# Mutating a nanobody against an Anaerosolibacter transcriptional repressor

The target was a transcriptional repressor from Anaerosolibacter sp., possibly a single domain of it, and the binder was a 118-residue nanobody (VHH).

Target sequence: MKELNFDQKLTRNVELVLQVFQAKPFEIFDVIMLLEDINKDAPMMSQRTAYRAVERLMAIGRITCNDVVKGTRKYKLAEGNYCTLVCGKCGRKEQLEINKEITLYQKIYKDYGFAIRSATVKIYGKCSHAC

Starting nanobody: QVKLEESGGGLVQAGGSLRLSCAASGSLSRFSLVGWFRQAPGKEREFVADIGIESGGTYYADSVKGRFTIYRDNYKNTVYLQMNSLKPEDTAVYYCNAALYDSDDEYWGQGTQVTVSS

This is the structural model for those sequences.
């Protein structure tokens, strides 16, 4: 049975985009911000090449689409495990870092042959505080 | 090898609409992006729109945002470009492009002419 290789050799353009995320691991980027960073000294990457790299990085789980703000897709590095809490009344979102639940990860590997690198969870509910 | 076949081009009056089709000879799943570029006479080829095959995300050039819509049909291995509110400056040869998932390789269609008269 062939396993997915999440860290296969990346093309140079995909590596360049990944390096921007890795240099600022908590920053949220859109494609314009990525291009501004990459092209600051010389034109190295077209807009289409950046889209292609982002799609590849999402597909292999290295970044996630964090949100869509005013019609613009936002991305962040997908390392670590995070939970997003969404209030059902006001729509407020808060992000918490989750300690890995080793039992769940082991169960998924046992049952599906799937090795988890990162996970994101959305939890819908109501705030105990005033909304 | 994958062949891309464009259709749907033609002559239309300003303010009109056209729908372009790009049919792939094989499965779309091998591509990360499928989309459209255009080239007007005497100008460089420019990006128009893309769709991420796995993500479903869409990307547009600023000049077409809000007027053009890219979408796909999973059953026919076809990507469409709906072009509304067409302007004379949209006149160009439109090319389908499919970018491979795991390399820098890409495929181009032969192009279809779109002419928008004033």
């Amino acid at each position: 049975m062939k396993e997915l290789n999440f860290d296969q050799k990346l093309t140079r353009n995909v590596e360049l985009v990944l390096q921007v995320f890795q240099a600022k691991p908590f920053e949220i980027f859109d494609v314009i911000m990525l291009l501004e960073d990459i092209n600051k000294d010389a034109p190295m990457m077209s807009q289409r090449t950046a889209y292609r790299a982002v799609e590849r990085l999402m597909a292999i789980g290295r970044i996630t689409c964090n949100d869509v703000v005013k019609g613009t897709r936002k991305y962040k590095l997908a390392e670590g495990n995070y939970c997003t809490l969404v209030c059902g009344k006001c729509g407020r979102k808060e992000q918490l870092e989750i300690n890995k639940e080793i039992t769940l990860y082991q169960k998924i590997y046992k049952d599906y042959g799937f090795a988890i690198r990162s996970a994101t969870v959305k939890i819908y509910g109501k705030c105990s505080h005033a909304c | 090898q994958v062949k891309l076949e464009e259709s749907g081009g033609g002559l239309v009056q300003a303010g009109g609409s056209l729908r372009l089709s790009c049919a792939a000879s094989g499965s779309l799943s091998r591509f990360s992006l499928v989309g459209w570029f255009r080239q007007a006479p005497g100008k460089e080829r420019e990006f128009v729109a893309d769709i991420g095959i796995e993500s479903g995300g869409t990307y547009y050039a600023d000049s077409v945002k809000g007027r053009f819509t890219i979408y796909r049909d999973n059953y026919k291995n076809t990507v469409y470009l709906q072009m509304n509110s067409l302007k004379p400056e949209d006149t160009a040869v439109y090319y389908c492009n499919a970018a491979l998932y795991d390399s820098d390789d890409e495929y181009w269609g032969q192009g279809t002419q779109v002419t928008v008269s004033s």

All structures and binding outcomes described here were computed, and none was measured. Residues are numbered sequentially along each chain, not by an antibody numbering scheme.

## The site

The starting nanobody lay against a helical face of the target that presented Arg48, Tyr51, Arg52, Glu55, Arg56 and Ala59, with Thr11 and Tyr75 at the margins. Such a surface is highly charged, but its long side chains and aromatic rings also offer carbon for nonpolar contact.

Leu33 of the nanobody's CDR1 rested against the target's Arg48, Tyr51, Arg52 and Glu55. Arg48 also met framework residues Phe37 and Phe47, formed salt bridges with Asp50 and Glu106, and hydrogen-bonded to Asn97. CDR3 surrounded the target's Arg52, while Ser55 and Tyr59 of CDR2 hydrogen-bonded to its Glu55.

Each mutant was made from the current lead, the best design up to that point, and compared with it. Mutated positions always belong to the nanobody.

## Arginine in place of Leu100

With arginine in place of Leu100 in CDR3, the mutant scored about level with the current lead. Leu100 had made a backbone hydrogen bond with the target's Arg52, whereas arginine only grazed that residue, and neighbouring Tyr101 lost its contact with the target's Arg56. These losses carried no evident cost, suggesting that the leucine side chain contributed little. The mutation was not kept.

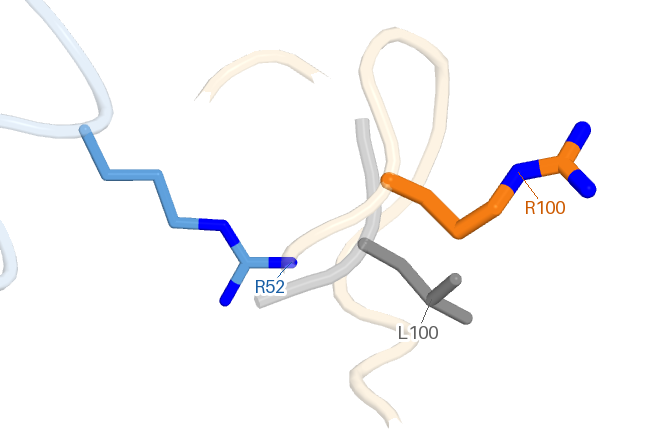
Arginine in place of Leu100 beside the target's Arg52, with the old side chain in gray, the new one in orange and the target in blue. Dashes in these pictures mark polar contacts in a single prediction; the description keeps to bonds found in a majority of the models.

## Threonine in place of Ser103

Threonine in place of Ser103 was predicted to be tolerated, without any gain. Both residues made a backbone hydrogen bond with the target's Arg52. A bond of this kind can be indifferent to a small side-chain change, and threonine's extra methyl group found no new partner. The current lead kept its serine.

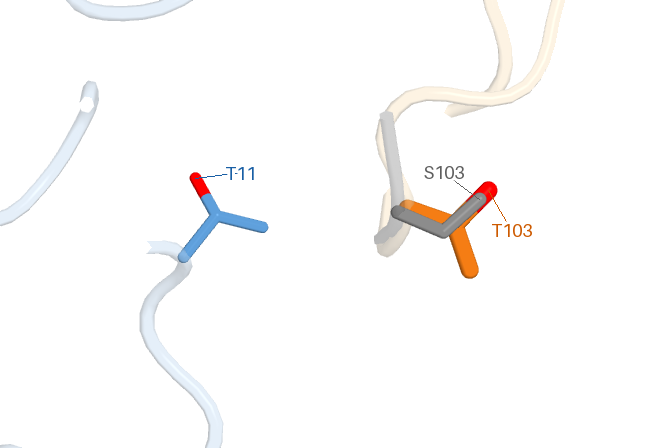
Threonine in place of Ser103, shown with the target's Thr11.

## Isoleucine in place of Leu33 and tyrosine in place of Asn97

Isoleucine in place of Leu33, together with tyrosine in place of Asn97, was predicted to impair binding. Both original residues had touched the target's Arg48, leucine through packing and asparagine through a hydrogen bond. The mutant could not be placed reliably on the target, so its contacts were unknown. Isoleucine branches closer to the backbone than leucine, and tyrosine is much larger than asparagine. Either might have disturbed the fit, and the pair was discarded.

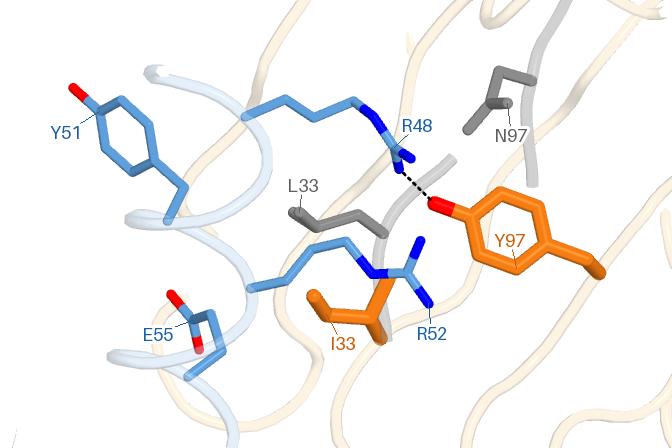
Isoleucine in place of Leu33 and tyrosine in place of Asn97, with the target's Arg48, Tyr51, Arg52 and Glu55.

## Tryptophan in place of Asn97

On its own, tryptophan in place of Asn97 scored below the current lead, and its docking was uncertain. Asparagine's small amide had hydrogen-bonded to the target's Arg48. Tryptophan has no side-chain oxygen to accept such a bond, and its ring system may have been too large for the crowded space around the arginine. Asn97 stayed.

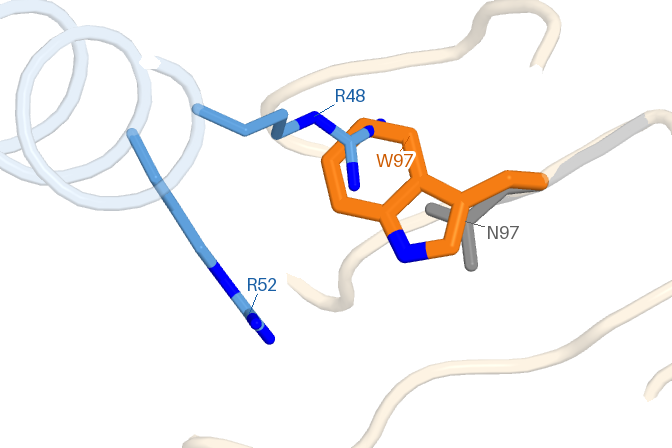
Tryptophan in place of Asn97, laid onto the earlier design's pose beside the target's Arg48 and Arg52.

## Alanine in place of Gly52

Alanine in place of Gly52 in CDR2 left predicted binding essentially unchanged. Glycine had only brushed the target's Glu55, and alanine packed against it, but the nanobody's Leu33 lost its own contact with that glutamate. One contact appeared to have been traded for another, and the mutation was not adopted.

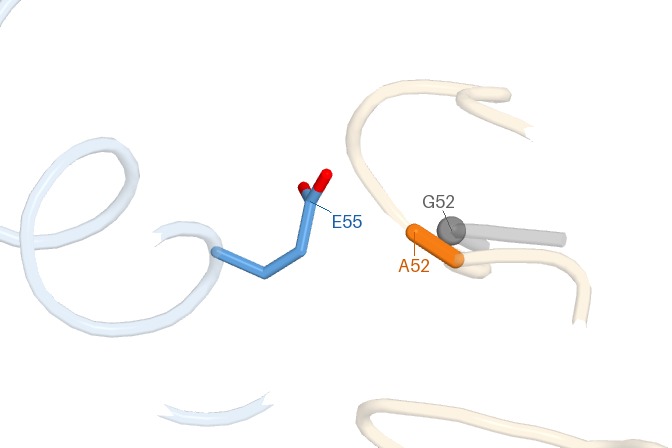
Alanine in place of Gly52 next to the target's Glu55.

## Leucine in place of Ser55 and aspartate in place of Gly57

The combination of leucine in place of Ser55 and aspartate in place of Gly57 was predicted to be damaging. Ser55 had hydrogen-bonded to the target's Glu55, and Gly57 had lain just within reach of its Arg73. No dependable model of the mutant complex emerged. Leucine removed a hydroxyl suited to the glutamate, while aspartate may have restricted the loop, but their effects could not be separated. Neither was retained.

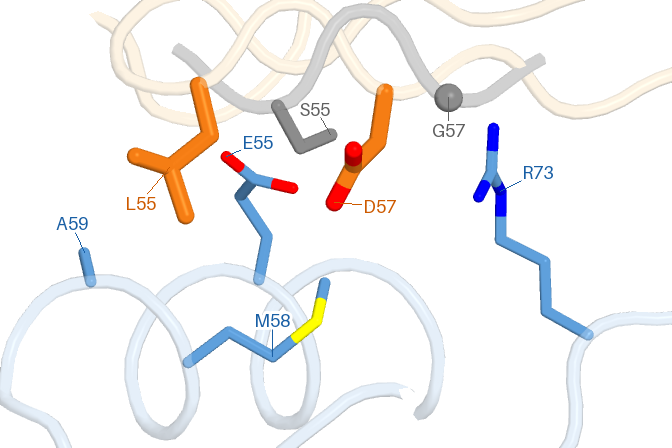
Leucine in place of Ser55 and aspartate in place of Gly57, with the target's Glu55, Met58, Ala59 and Arg73.

## Phenylalanine in place of Leu33

The mutant with phenylalanine in place of Leu33 scored below the current lead and was set aside. Leucine had nestled among the target's Arg48, Tyr51, Arg52 and Glu55, whereas the mutant had no well-defined position on the target. Since phenylalanine is also hydrophobic, its larger, flat ring was the likely difficulty.

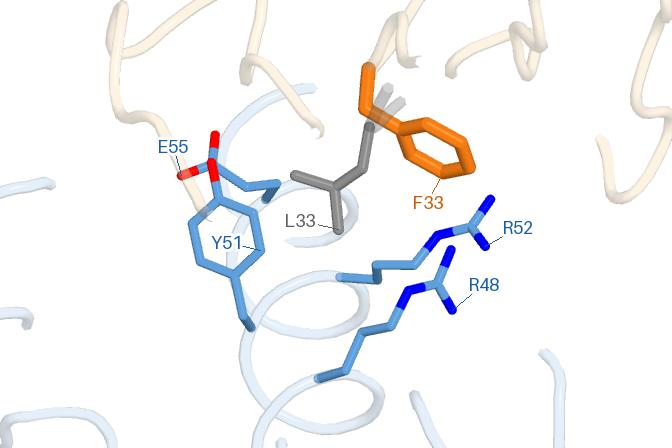
Phenylalanine in place of Leu33 among the target's Arg48, Tyr51, Arg52 and Glu55.

## Lysine in place of Leu33

Lysine in place of Leu33 was predicted to impair binding, and the arrangement of the complex became uncertain. Although the target's Glu55 was a possible partner, lysine would have brought a positive charge close to Arg48 and Arg52. It also lacked leucine's compact, branched shape, which may have mattered as much. Leucine was retained.

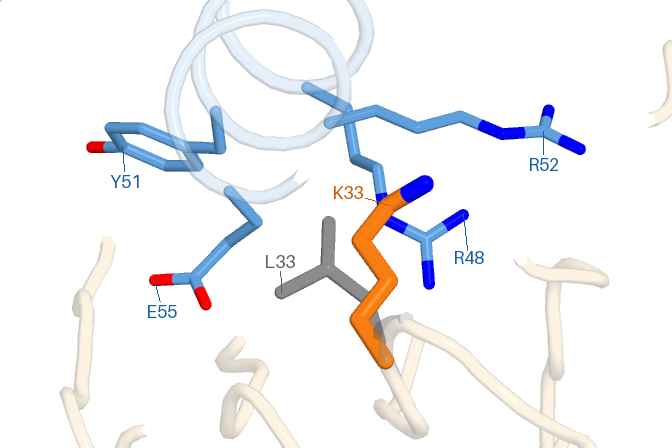
Lysine in place of Leu33, laid onto the earlier design's pose with the target's Arg48, Tyr51, Arg52 and Glu55.

## Aspartate in place of Glu106

Aspartate in place of Glu106 in CDR3 was predicted to improve binding, and this mutant became the current lead. Aspartate, shorter by a methylene group, preserved glutamate's salt bridges with the target's Arg48 and Arg52.

The contacts changed elsewhere. The nanobody's Ser32 now touched Arg52, and its Glu54 gained a backbone hydrogen bond with the target's Glu55 and contact with Met58. Meanwhile, Leu33 lost contact with Glu55, and Asp104 lost its backbone hydrogen bond with Arg52. The shorter acid may have let the nanobody settle slightly differently while holding the same charge pairs.

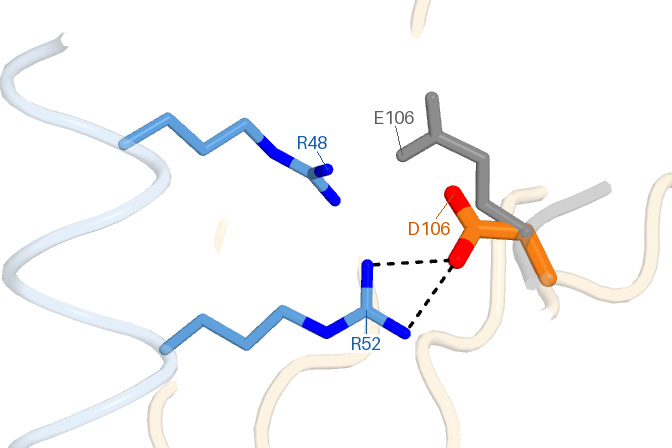
Aspartate in place of Glu106 with the target's Arg48 and Arg52.

## Leucine in place of Tyr101

With leucine in place of Tyr101, the mutant scored above the current lead and replaced it. In that lead, tyrosine had packed against the target's Arg56 and made a backbone hydrogen bond with it. Leucine gave up the bond but lay against both Arg56 and Ala59. The nanobody's Ser32 also gained contact with the target's Glu55, and Asp104 recovered its backbone hydrogen bond with Arg52. A smaller aliphatic side chain probably fitted better on the patch formed by alanine's methyl group and arginine's hydrocarbon stem.

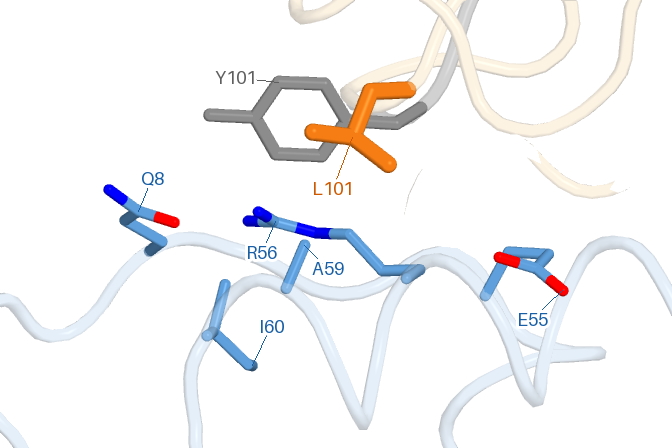
Leucine in place of Tyr101, with target residues including Glu55, Arg56 and Ala59.

## Alanine in place of Leu33

Alanine in place of Leu33 was predicted to be severely damaging and was rejected. Leucine had still been in contact with the target's Arg48, Tyr51 and Arg52, and the mutant yielded no trustworthy complex. A lone methyl group presumably could not fill the space among them. Together with the phenylalanine and lysine mutants, this suggested that position 33 was selective for size and shape as well as nonpolar character.

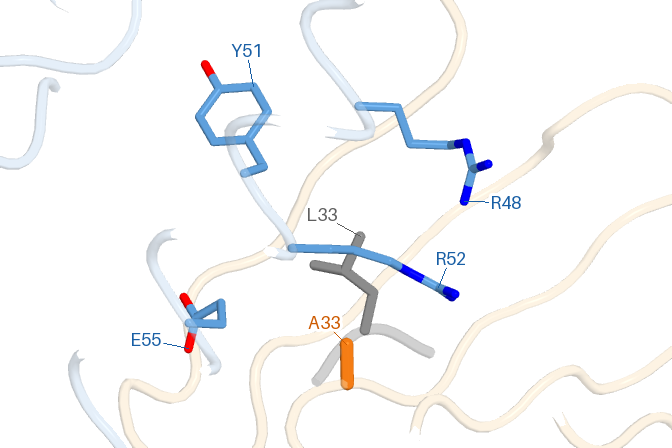
Alanine in place of Leu33 facing the target's Arg48, Tyr51, Arg52 and Glu55.

## Threonine in place of Ser55 and proline in place of Tyr59

Threonine in place of Ser55, combined with proline in place of Tyr59, was predicted to be advantageous, and both were carried forward. Serine had made side-chain and backbone hydrogen bonds with the target's Glu55 and touched Met58. Threonine kept these, added a backbone hydrogen bond with Arg73, and packed against Glu55 and Tyr75. Proline touched the target's Tyr51, as tyrosine had, and Leu33 regained contact with Glu55.

Unlike the leucine tried earlier, threonine added nonpolar surface while keeping a hydroxyl. Proline may also have stiffened the backbone, however, so the gain belonged to the pair.

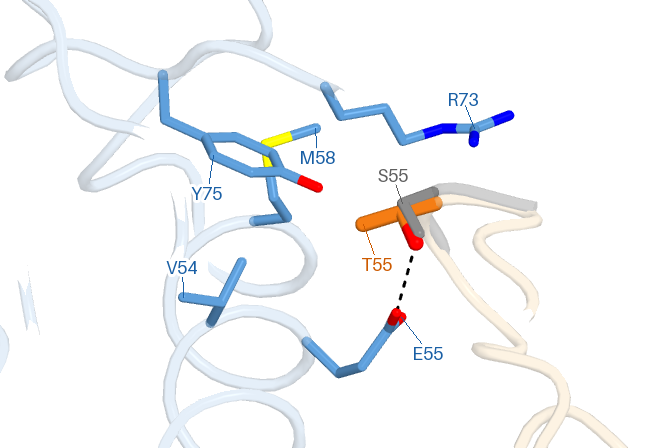
Threonine in place of Ser55, with the target's Val54, Glu55, Met58, Arg73 and Tyr75.

## Serine in place of Thr58

Serine in place of Thr58 scored about the same as the current lead. Neither residue made consistent contact with the target, which probably explained the indifference. The nanobody's Leu33 slipped away from the target's Glu55, again without apparent penalty. Threonine remained.

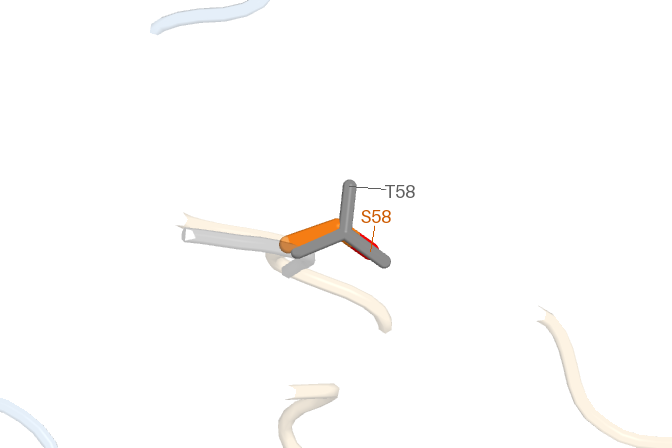
Serine in place of Thr58, with no target residue close enough to be drawn.

## Alanine in place of Ser32 and valine in place of Glu54

Introducing alanine in place of Ser32 and valine in place of Glu54 was predicted to improve binding, giving a new current lead. Alanine lay against the target's Glu55, as serine had. Valine kept glutamate's backbone hydrogen bond with Glu55 and its contacts with Met58 and Ala59. The only addition was a contact between the nanobody's Leu101 and Glu55.

The contacts therefore explained little. Valine plausibly suited the nonpolar Met58 and Ala59 better and removed a negative charge near the target's glutamate, but neither mutation was tested alone.

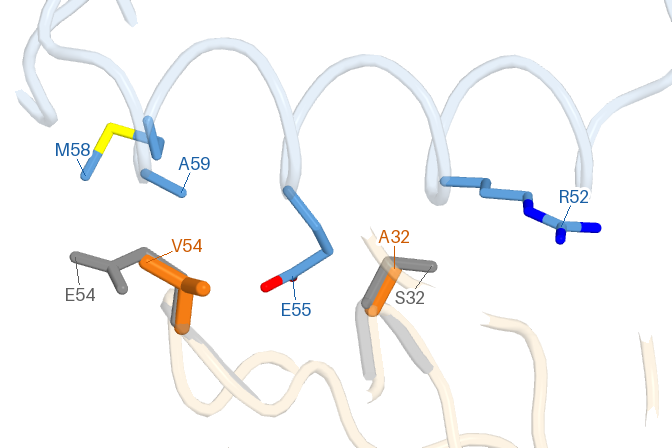
Alanine in place of Ser32 and valine in place of Glu54, with the target's Arg52, Glu55, Met58 and Ala59.

## Tryptophan in place of Gly57 and glutamine in place of Asn97

With tryptophan in place of Gly57 and glutamine in place of Asn97, the mutant scored below the current lead. Glycine had scarcely reached the target's Arg73, whereas tryptophan packed against both Arg73 and Tyr51. Glutamine preserved asparagine's hydrogen bond with Arg48. However, the nanobody's Leu33 and Pro59 lost contact with Tyr51, and Asp106 lost its salt bridge with Arg48. Added bulk at either position may have displaced interactions worth more than those gained. Both mutations were dropped.

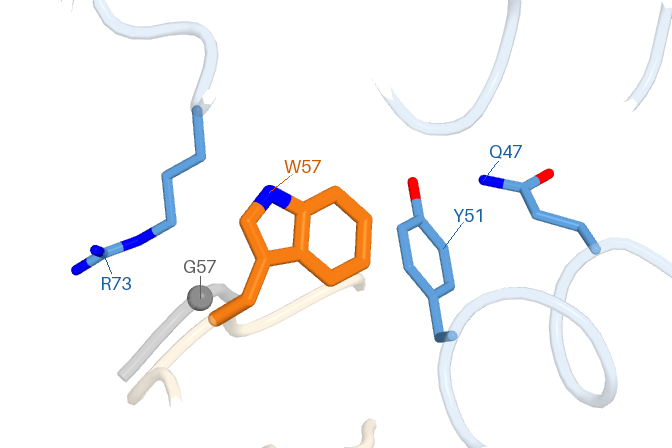
Tryptophan in place of Gly57, with the target's Gln47, Tyr51 and Arg73.

## The best design

The best design carried Ala32, Val54, Thr55, Pro59, Leu101 and Asp106. It scored far above the starting nanobody, and its interface was predicted with confidence.

Final nanobody: QVKLEESGGGLVQAGGSLRLSCAASGSLSRFALVGWFRQAPGKEREFVADIGIVTGGTPYADSVKGRFTIYRDNYKNTVYLQMNSLKPEDTAVYYCNAALLDSDDDYWGQGTQVTVSS

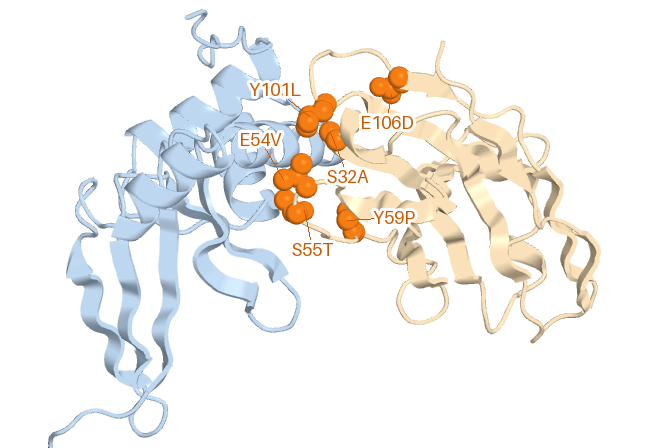
The whole final complex, with the target in pale blue, the nanobody in pale orange and the side chains that differ from the start as orange spheres.

## What the target favored in a binder

The predictions favored a snug aliphatic side chain surrounded by polar partners for the target's arginines. Leu33 filled the space among Arg48, Tyr51 and Arg52. Arg48 paired with the nanobody's Asp50, Asn97 and Asp106 and rested against Phe37. Arg52 was held by Asp106 and by backbone hydrogen bonds with CDR3, while Asp102 formed a salt bridge with Arg56. At position 106, the shorter acid was preferred.

Farther along the helix, the predictions favored modest nonpolar side chains, with Leu101 against the target's Arg56 and Ala59, and Val54 against Met58 and Ala59. Thr55 supplied a hydroxyl for the target's Glu55, flanked by Ala32, and Pro59 met Tyr51. The support for positions 32, 54, 55 and 59 came from paired mutations.

The changes to avoid, by these predictions, were a smaller, aromatic or positively charged residue at position 33 and a bulky ring at position 97. Replacing Gly57 or removing the hydroxyl at position 55 also called for caution, although both were tried only in combinations. Extra bulk was a poor trade when it came at the expense of established contacts with the target's Arg48 and Tyr51.